The target is an RNA-binding S4 domain-containing protein from an unclassified Sphingorhabdus.

Target sequence: MRIDKLLFFLRFAKSRTLAQNWAETGHIRVNGRRVEKGSLPIAIGDVITLPIGDAVVSFKLLSMPIRRGPANEVKLCYQLMA

Our starting nanobody, numbered sequentially along the chain: EVQLVESGGGLVQPGGSLRLSCAASGFTSGLNGSAWFRQAPGKEREGVSGIIRSDGSTYYADSVKGRFTISSDNAKNTVYLQMNSLRPEDTAVYYCARALVIDGDLLDPDQYAYWGKGTLVTVSS

Modelled complex:
Amino acid sequence: MRIDKLLFFLRFAKSRTLAQNWAETGHIRVNGRRVEKGSLPIAIGDVITLPIGDAVVSFKLLSMPIRRGPANEVKLCYQLMA
Amino acid sequence: EVQLVESGGGLVQPGGSLRLSCAASGFTSGLNGSAWFRQAPGKEREGVSGIIRSDGSTYYADSVKGRFTISSDNAKNTVYLQMNSLRPEDTAVYYCARALVIDGDLLDPDQYAYWGKGTLVTVSS
């Protein structure tokens, strides 16, 4: 799944367009490497880092979300990292 | 893991006051959205009040405006609901909810990833 679609489905971004902009402007890291395109494919086990509000949040992808579901459903797809 | 624990519920007479607390533990630094929801027996869960940590903006359901006040203590990772002028129709289990991102209605339960187990508020003579 593309990073921009993933962030939208997980409710980290309110639109795919916003997530694509974050990726293209260097706000996202995957496995410690800066992302340059919203089309970057993400695999289960990847670690994603992005700004959320006034914090920097990292998570490990545990499974692929099948939709932009309720937040309490999609949170099962990832594990927040300290 | 994120854990939310509500406290402050109980039995109170009409016109009385209660203050609910919701303490968060675990990963809390990115939790930008907070809300209180309530569910009375036989009714759907409804949003009561919400607050955004980053800008302090608040929202209230029409049924509680002027009587309830939401606030937060970010240093203690705690959100409060001050409930004044309580009425029998305020009787419900009150749930604290938290989210990383709020991108719509603060009182939409689908916004909130983390939920407490609830605290019972009973308003009765």

Every structure and outcome we discuss is a computational prediction, not a measurement.

## Step 1: D103Y and A113Q

If D103Y and A113Q are applied to the binder, predicted binding goes down, so the starting design remains the incumbent. Both positions lie in CDR3. The binder's D103 rests against target K14 and forms a salt bridge with target R68; tyrosine keeps K14 but has no charge to offer R68. Glutamine at 113 simply repeats alanine's contacts with target A71 and K75. The missing salt bridge is the visible difference, though that does not establish it as the cause.

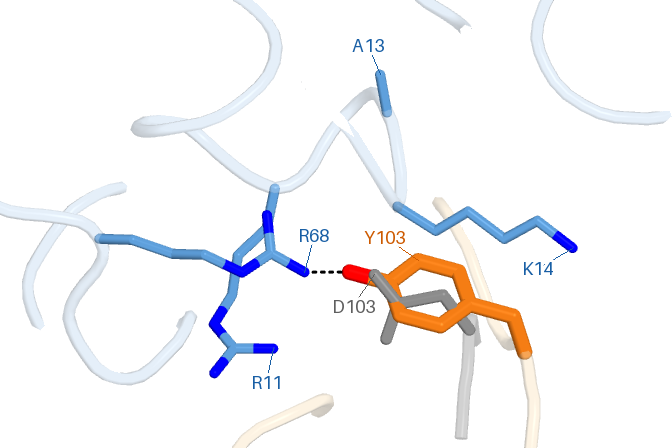
Here is D103Y near target R11, A13, K14 and R68, with the old side chain gray, the new one orange and the target's residues blue. Dashes in these pictures mark polar contacts in a single prediction; only those that persist from model to model count as bonds in the text.

## Step 2: F27M and V101A

If F27M and V101A are introduced, the computed verdict for binding is improvement, and both carry forward. In CDR1, F27 lies against target V57 and L80. Methionine gives up V57, keeps L80 and reaches M81 and A82, perhaps because a flexible chain follows the target's tail more easily than a ring. In CDR3, alanine at 101 holds on to target F12 while letting go of target I52. Either change could be responsible.

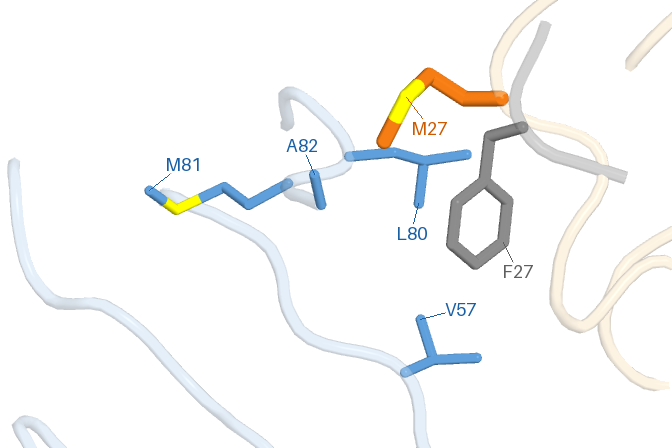
We see F27M beside target V57, L80, M81 and A82.

## Step 3: M27W and A101L

Together, M27W and A101L hurt predicted binding badly, and we keep the incumbent. Tryptophan at 27 loses methionine's hold on the target's tail and finds no lasting partner. Leucine at 101 meets target A13 instead of F12, and the binder's neighboring L100 comes away from target I52 and Y78. Both replacements are larger, so their bulk may be pushing the binder out of position.

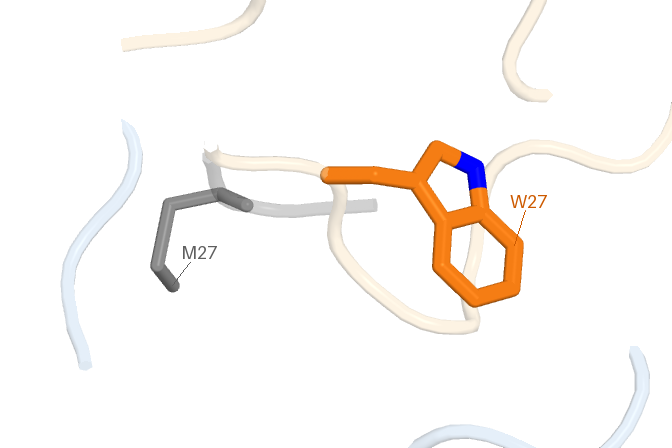
This is M27W, with the old binder superimposed on the new pose and no target residue near enough to draw.

## Step 4: N32G and A101Y

Now the binder carries N32G and A101Y, and it falls far short of the incumbent in modelled binding. N32 in CDR1 only grazes target I52 and G53, and glycine makes no consistent contact. Tyrosine at 101 keeps target F12 and adds target I52, yet the binder's M27 loses target L80, M81 and A82. A large residue at 101 may gain local contact at the expense of the overall fit, although glycine could also loosen CDR1.

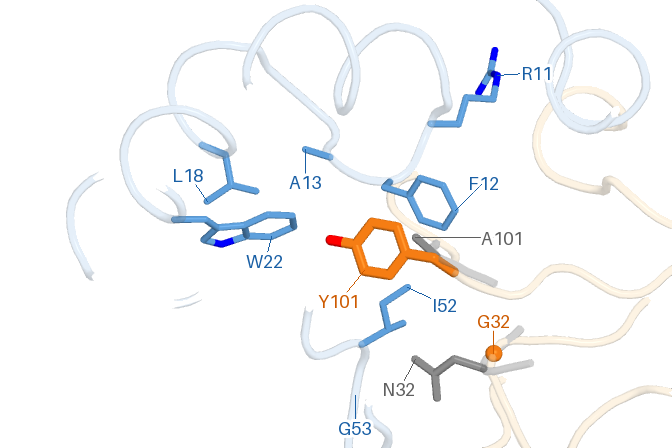
A101Y and N32G appear with target R11, F12, A13, L18, W22, I52 and G53.

## Step 5: S29R and Y114W

If we apply S29R and Y114W, binding is expected to go up, and both join the incumbent. S29 in CDR1 merely brushes target A55, V56 and V57, whereas arginine makes a hydrogen bond to the V56 backbone. In CDR3, tryptophan at 114 preserves tyrosine's contact with target K75 and extends to target L80. A long hydrogen bond donor and a broader ring beside a leucine are both plausible contributors.

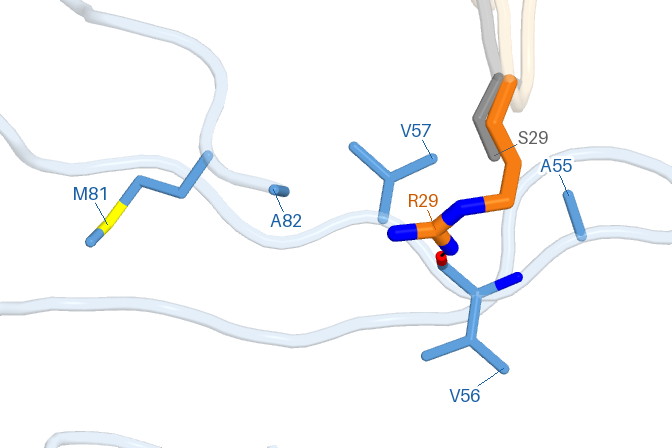
Here S29R sits alongside target A55, V56, V57, M81 and A82.

## Step 6: M27F and I52R

With M27F and I52R introduced, the predicted verdict for binding is essentially no change, and neither is kept. Phenylalanine at 27 retains target L80 and M81 and trades A82 for V57. Elsewhere, binder R29 picks up target A55, and binder L100 picks up target L80. The binder's own position 52, in CDR2, has no stable contact as isoleucine or arginine. Position 27 appears to accept either hydrophobic side chain here.

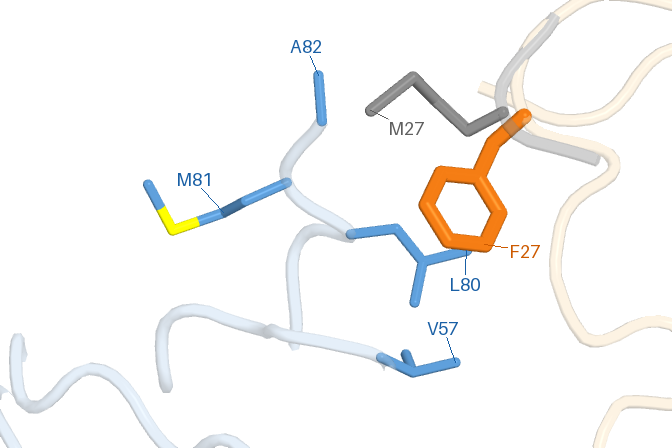
We look at M27F among target V57, L80, M81 and A82.

## Step 7: L100G and Q111R

The L100G and Q111R changes severely hurt computed binding, so the incumbent stays. In CDR3, L100 nestles against target F12 and Y78, while Q111 skims target R11 and A71. The new binder cannot be placed reliably on the target, so we have no new contacts to read. Glycine would remove a hydrophobic anchor, and arginine would put positive charge near target R11; either might do harm.

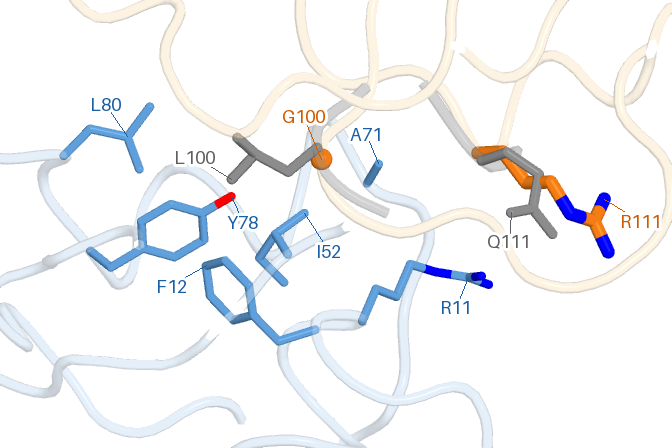
L100G and Q111R are shown with target R11, F12, I52, A71, Y78 and L80.

## Step 8: D103Y and Y112R

This binder, carrying D103Y and Y112R, greatly underperforms the incumbent in predicted binding. Tyrosine at 103 still leans on target K14, but loses aspartate's hydrogen bond to that residue's backbone and its salt bridge with target R68. The binder's A101 also leaves target F12. Position 112 in CDR3 stays at the fringe of target A71 and N72. The trouble may be that interactions disappear with nothing to replace them.

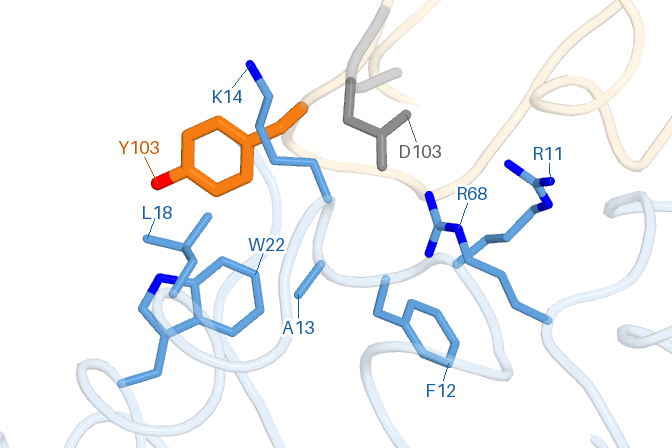
Here D103Y is surrounded by target R11, F12, A13, K14, L18, W22 and R68.

## Step 9: L100F and Y112P

If L100F and Y112P are applied, modelled binding goes down, and we drop both. Phenylalanine at 100 keeps target F12 and Y78 and adds I52, V57 and L80. Binder I102 gains target W22 and I52, and binder D103 gains target L18. However, D103 loses its salt bridge, binder A101 loses target F12, and binder M27 loses target A82. Proline at 112 remains peripheral but could constrain CDR3. The extra contact seems to come with a less favorable arrangement.

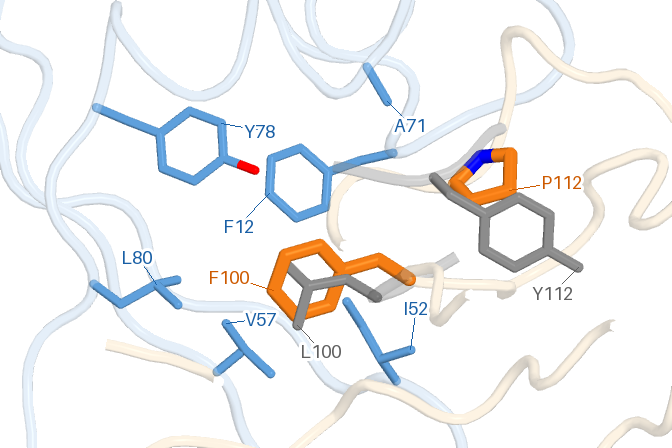
We see L100F and Y112P with target F12, I52, V57, A71, Y78 and L80.

## Step 10: G30N and Q111F

If G30N and Q111F are introduced, the computed verdict for binding is severe impairment, and the incumbent stands. G30 in CDR1 lies just within reach of target I52, A55 and V57. Asparagine settles against V57, but binder R29 loses its hydrogen bond to target V56, and binder A101 loses target F12. Phenylalanine at 111, like glutamine, hardly engages target R11 and A71. Possibly CDR1 needs glycine's small size or flexibility to position R29.

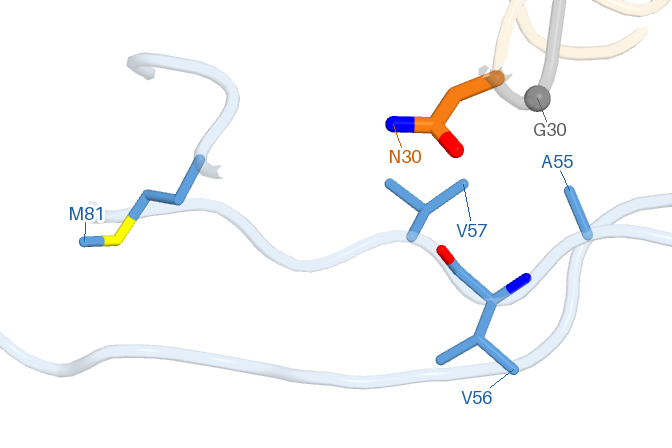
G30N appears next to target A55, V56, V57 and M81.

## Step 11: D103N and A113I

The D103N and A113I changes hurt predicted binding and are left behind. Asparagine at 103 stays against target K14, but its hydrogen bond moves from the K14 backbone to that of target R11, and the salt bridge goes. Isoleucine at 113 still touches target A71 and K75, yet its backbone no longer hydrogen bonds to K75; the branched side chain may be awkward there. Binder L100 also loses target Y78.

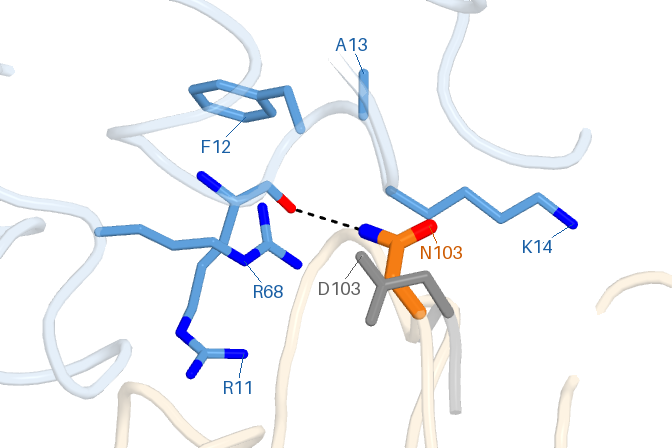
This is D103N with target R11, F12, A13, K14 and R68.

## Step 12: A113Y and W114Y

Carrying A113Y and W114Y, the binder trails the incumbent by a wide margin in computed binding. In the incumbent, A113 sits against target A71 and K75, and W114 spans target K75 and L80. The variant yields no trustworthy bound arrangement. Since the starting design accommodates Y114, suspicion falls on the large ring at 113, though that change is not tested alone.

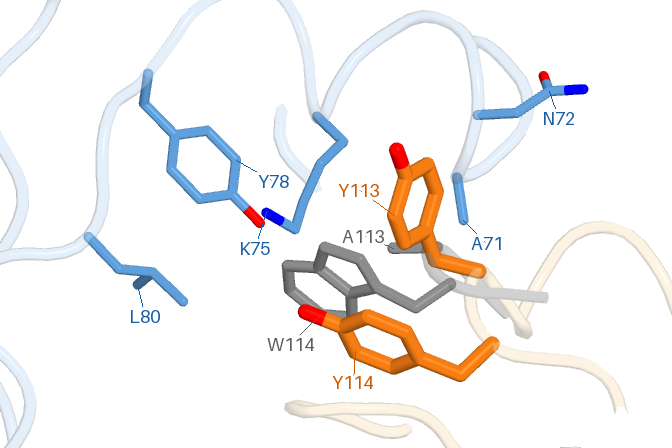
Here are A113Y and W114Y near target A71, N72, K75, Y78 and L80.

## Step 13: I52R and D103F

If I52R and D103F are applied to the binder, predicted binding goes up, giving us a new incumbent. Phenylalanine at 103 gives up the salt bridge to target R68 and the hydrogen bond to target K14, but lies along target F12, A13 and K14. So the charge pair is dispensable, perhaps when broader packing replaces it, which neither tyrosine nor asparagine achieves. The binder's position 52 still has no regular partner, though we cannot exclude an indirect contribution.

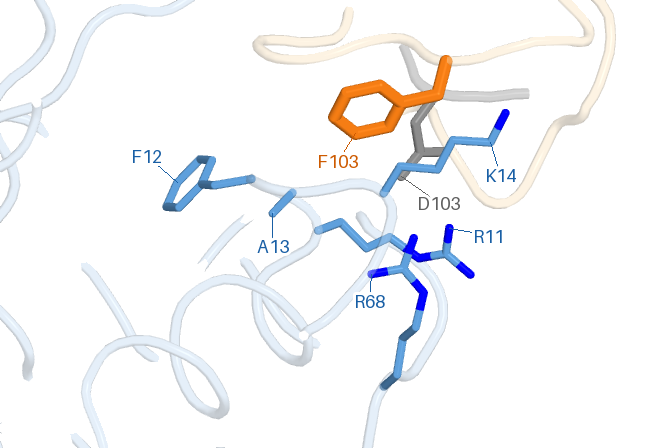
We look at D103F beside target R11, F12, A13, K14 and R68.

## Step 14: R53S and L100R

With R53S and L100R introduced, the modelled verdict for binding is major impairment, so neither carries forward. Serine at 53 in CDR2 removes a salt bridge with target D54. L100 now contacts target F12, I52 and Y78; arginine keeps I52 and reaches L80 but abandons both aromatic residues. Binder A101 loses target F12 too. We are probably paying for removing a paired charge, for putting one into a hydrophobic patch, or for both.

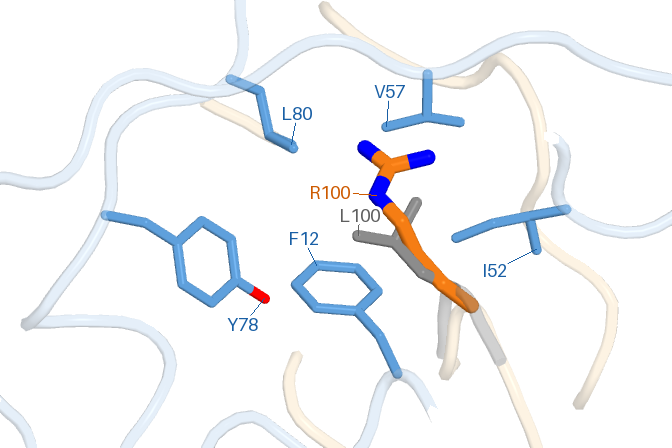
L100R is shown among target F12, I52, V57, Y78 and L80.

## Step 15: R53Y and Y112R

The R53Y and Y112R changes sharply hurt predicted binding, and the incumbent holds. No dependable placement emerges for this variant, so we can only reason from the old contacts. Tyrosine at 53 cannot reproduce the salt bridge with target D54. The binder's Y112 only skirts target A71 and N72, so any cost of replacing it might involve loop shape or charge.

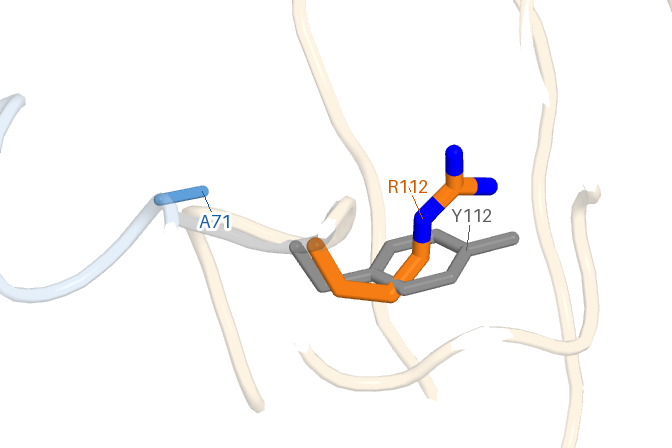
Here is Y112R with target A71.

## Step 16: G30Y and L100F

A binder carrying G30Y and L100F performs far below the incumbent in computed binding. Tyrosine at 30 presses on target V57 and hydrogen bonds to the backbone of target M81, but binder R29 loses its bond to target V56. Phenylalanine at 100 keeps target F12 and swaps I52 and Y78 for L80, while binder A101 loses F12. As in steps 9 and 10, enlarging these positions seems to dislodge their neighbors.

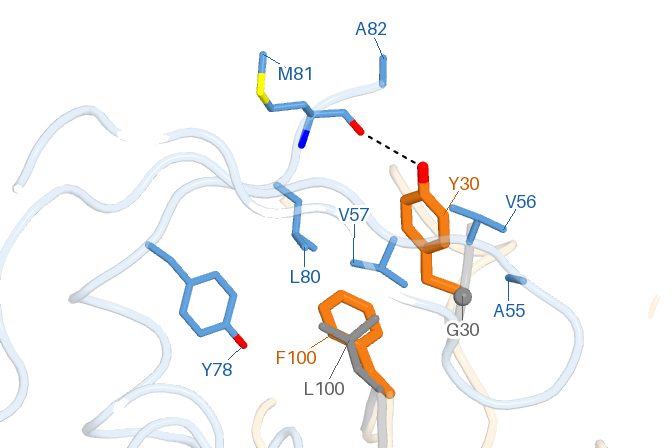
L100F and G30Y appear with target A55, V56, V57, Y78, L80, M81 and A82.

## The resulting design

The best design comes from step 13. It carries F27M, S29R, I52R, V101A, D103F and Y114W, has a confidently modelled interface, and is predicted to bind far better than the start.

Its sequence: EVQLVESGGGLVQPGGSLRLSCAASGMTRGLNGSAWFRQAPGKEREGVSGIRRSDGSTYYADSVKGRFTISSDNAKNTVYLQMNSLRPEDTAVYYCARALAIFGDLLDPDQYAWWGKGTLVTVSS

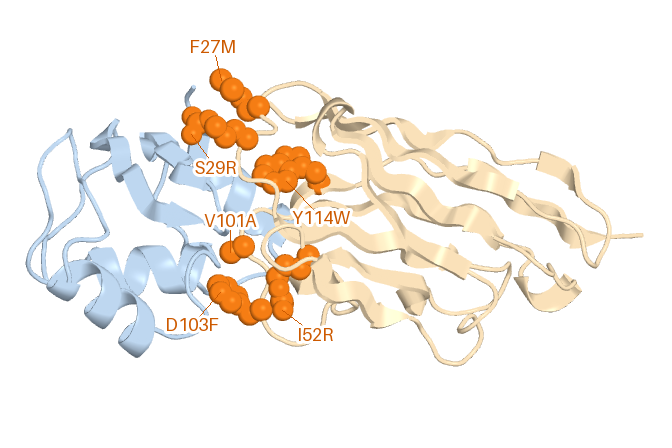
This is the whole complex, with the target pale blue, the binder pale orange and the side chains that differ from the start as orange spheres.

So what does this target want? The predictions favor a closely fitted hydrophobic CDR3 around target F12: leucine at 100, also reaching target I52 and Y78, a small alanine at 101, and phenylalanine at 103 along target F12 to K14. Further along that loop, binder D110 makes backbone hydrogen bonds to target R11 and A71, a small A113 bonds through its backbone to target K75, and a broad W114 bridges target K75 and L80.

In CDR1, they favor methionine or phenylalanine at 27 against the target's tail, arginine at 29 bonding to the backbone of target V56 and M81, and glycine at 30. In CDR2, they favor arginine at 53 opposite target D54.

Because the changes come in pairs, these individual preferences remain inferences. With that caution, the predictions argue against tryptophan at 27, added bulk at 30, 101 or 113, tyrosine or asparagine at 103, and replacing the binder's R53 or L100. Above all, they disfavor gaining contact at one position while pulling others off the target.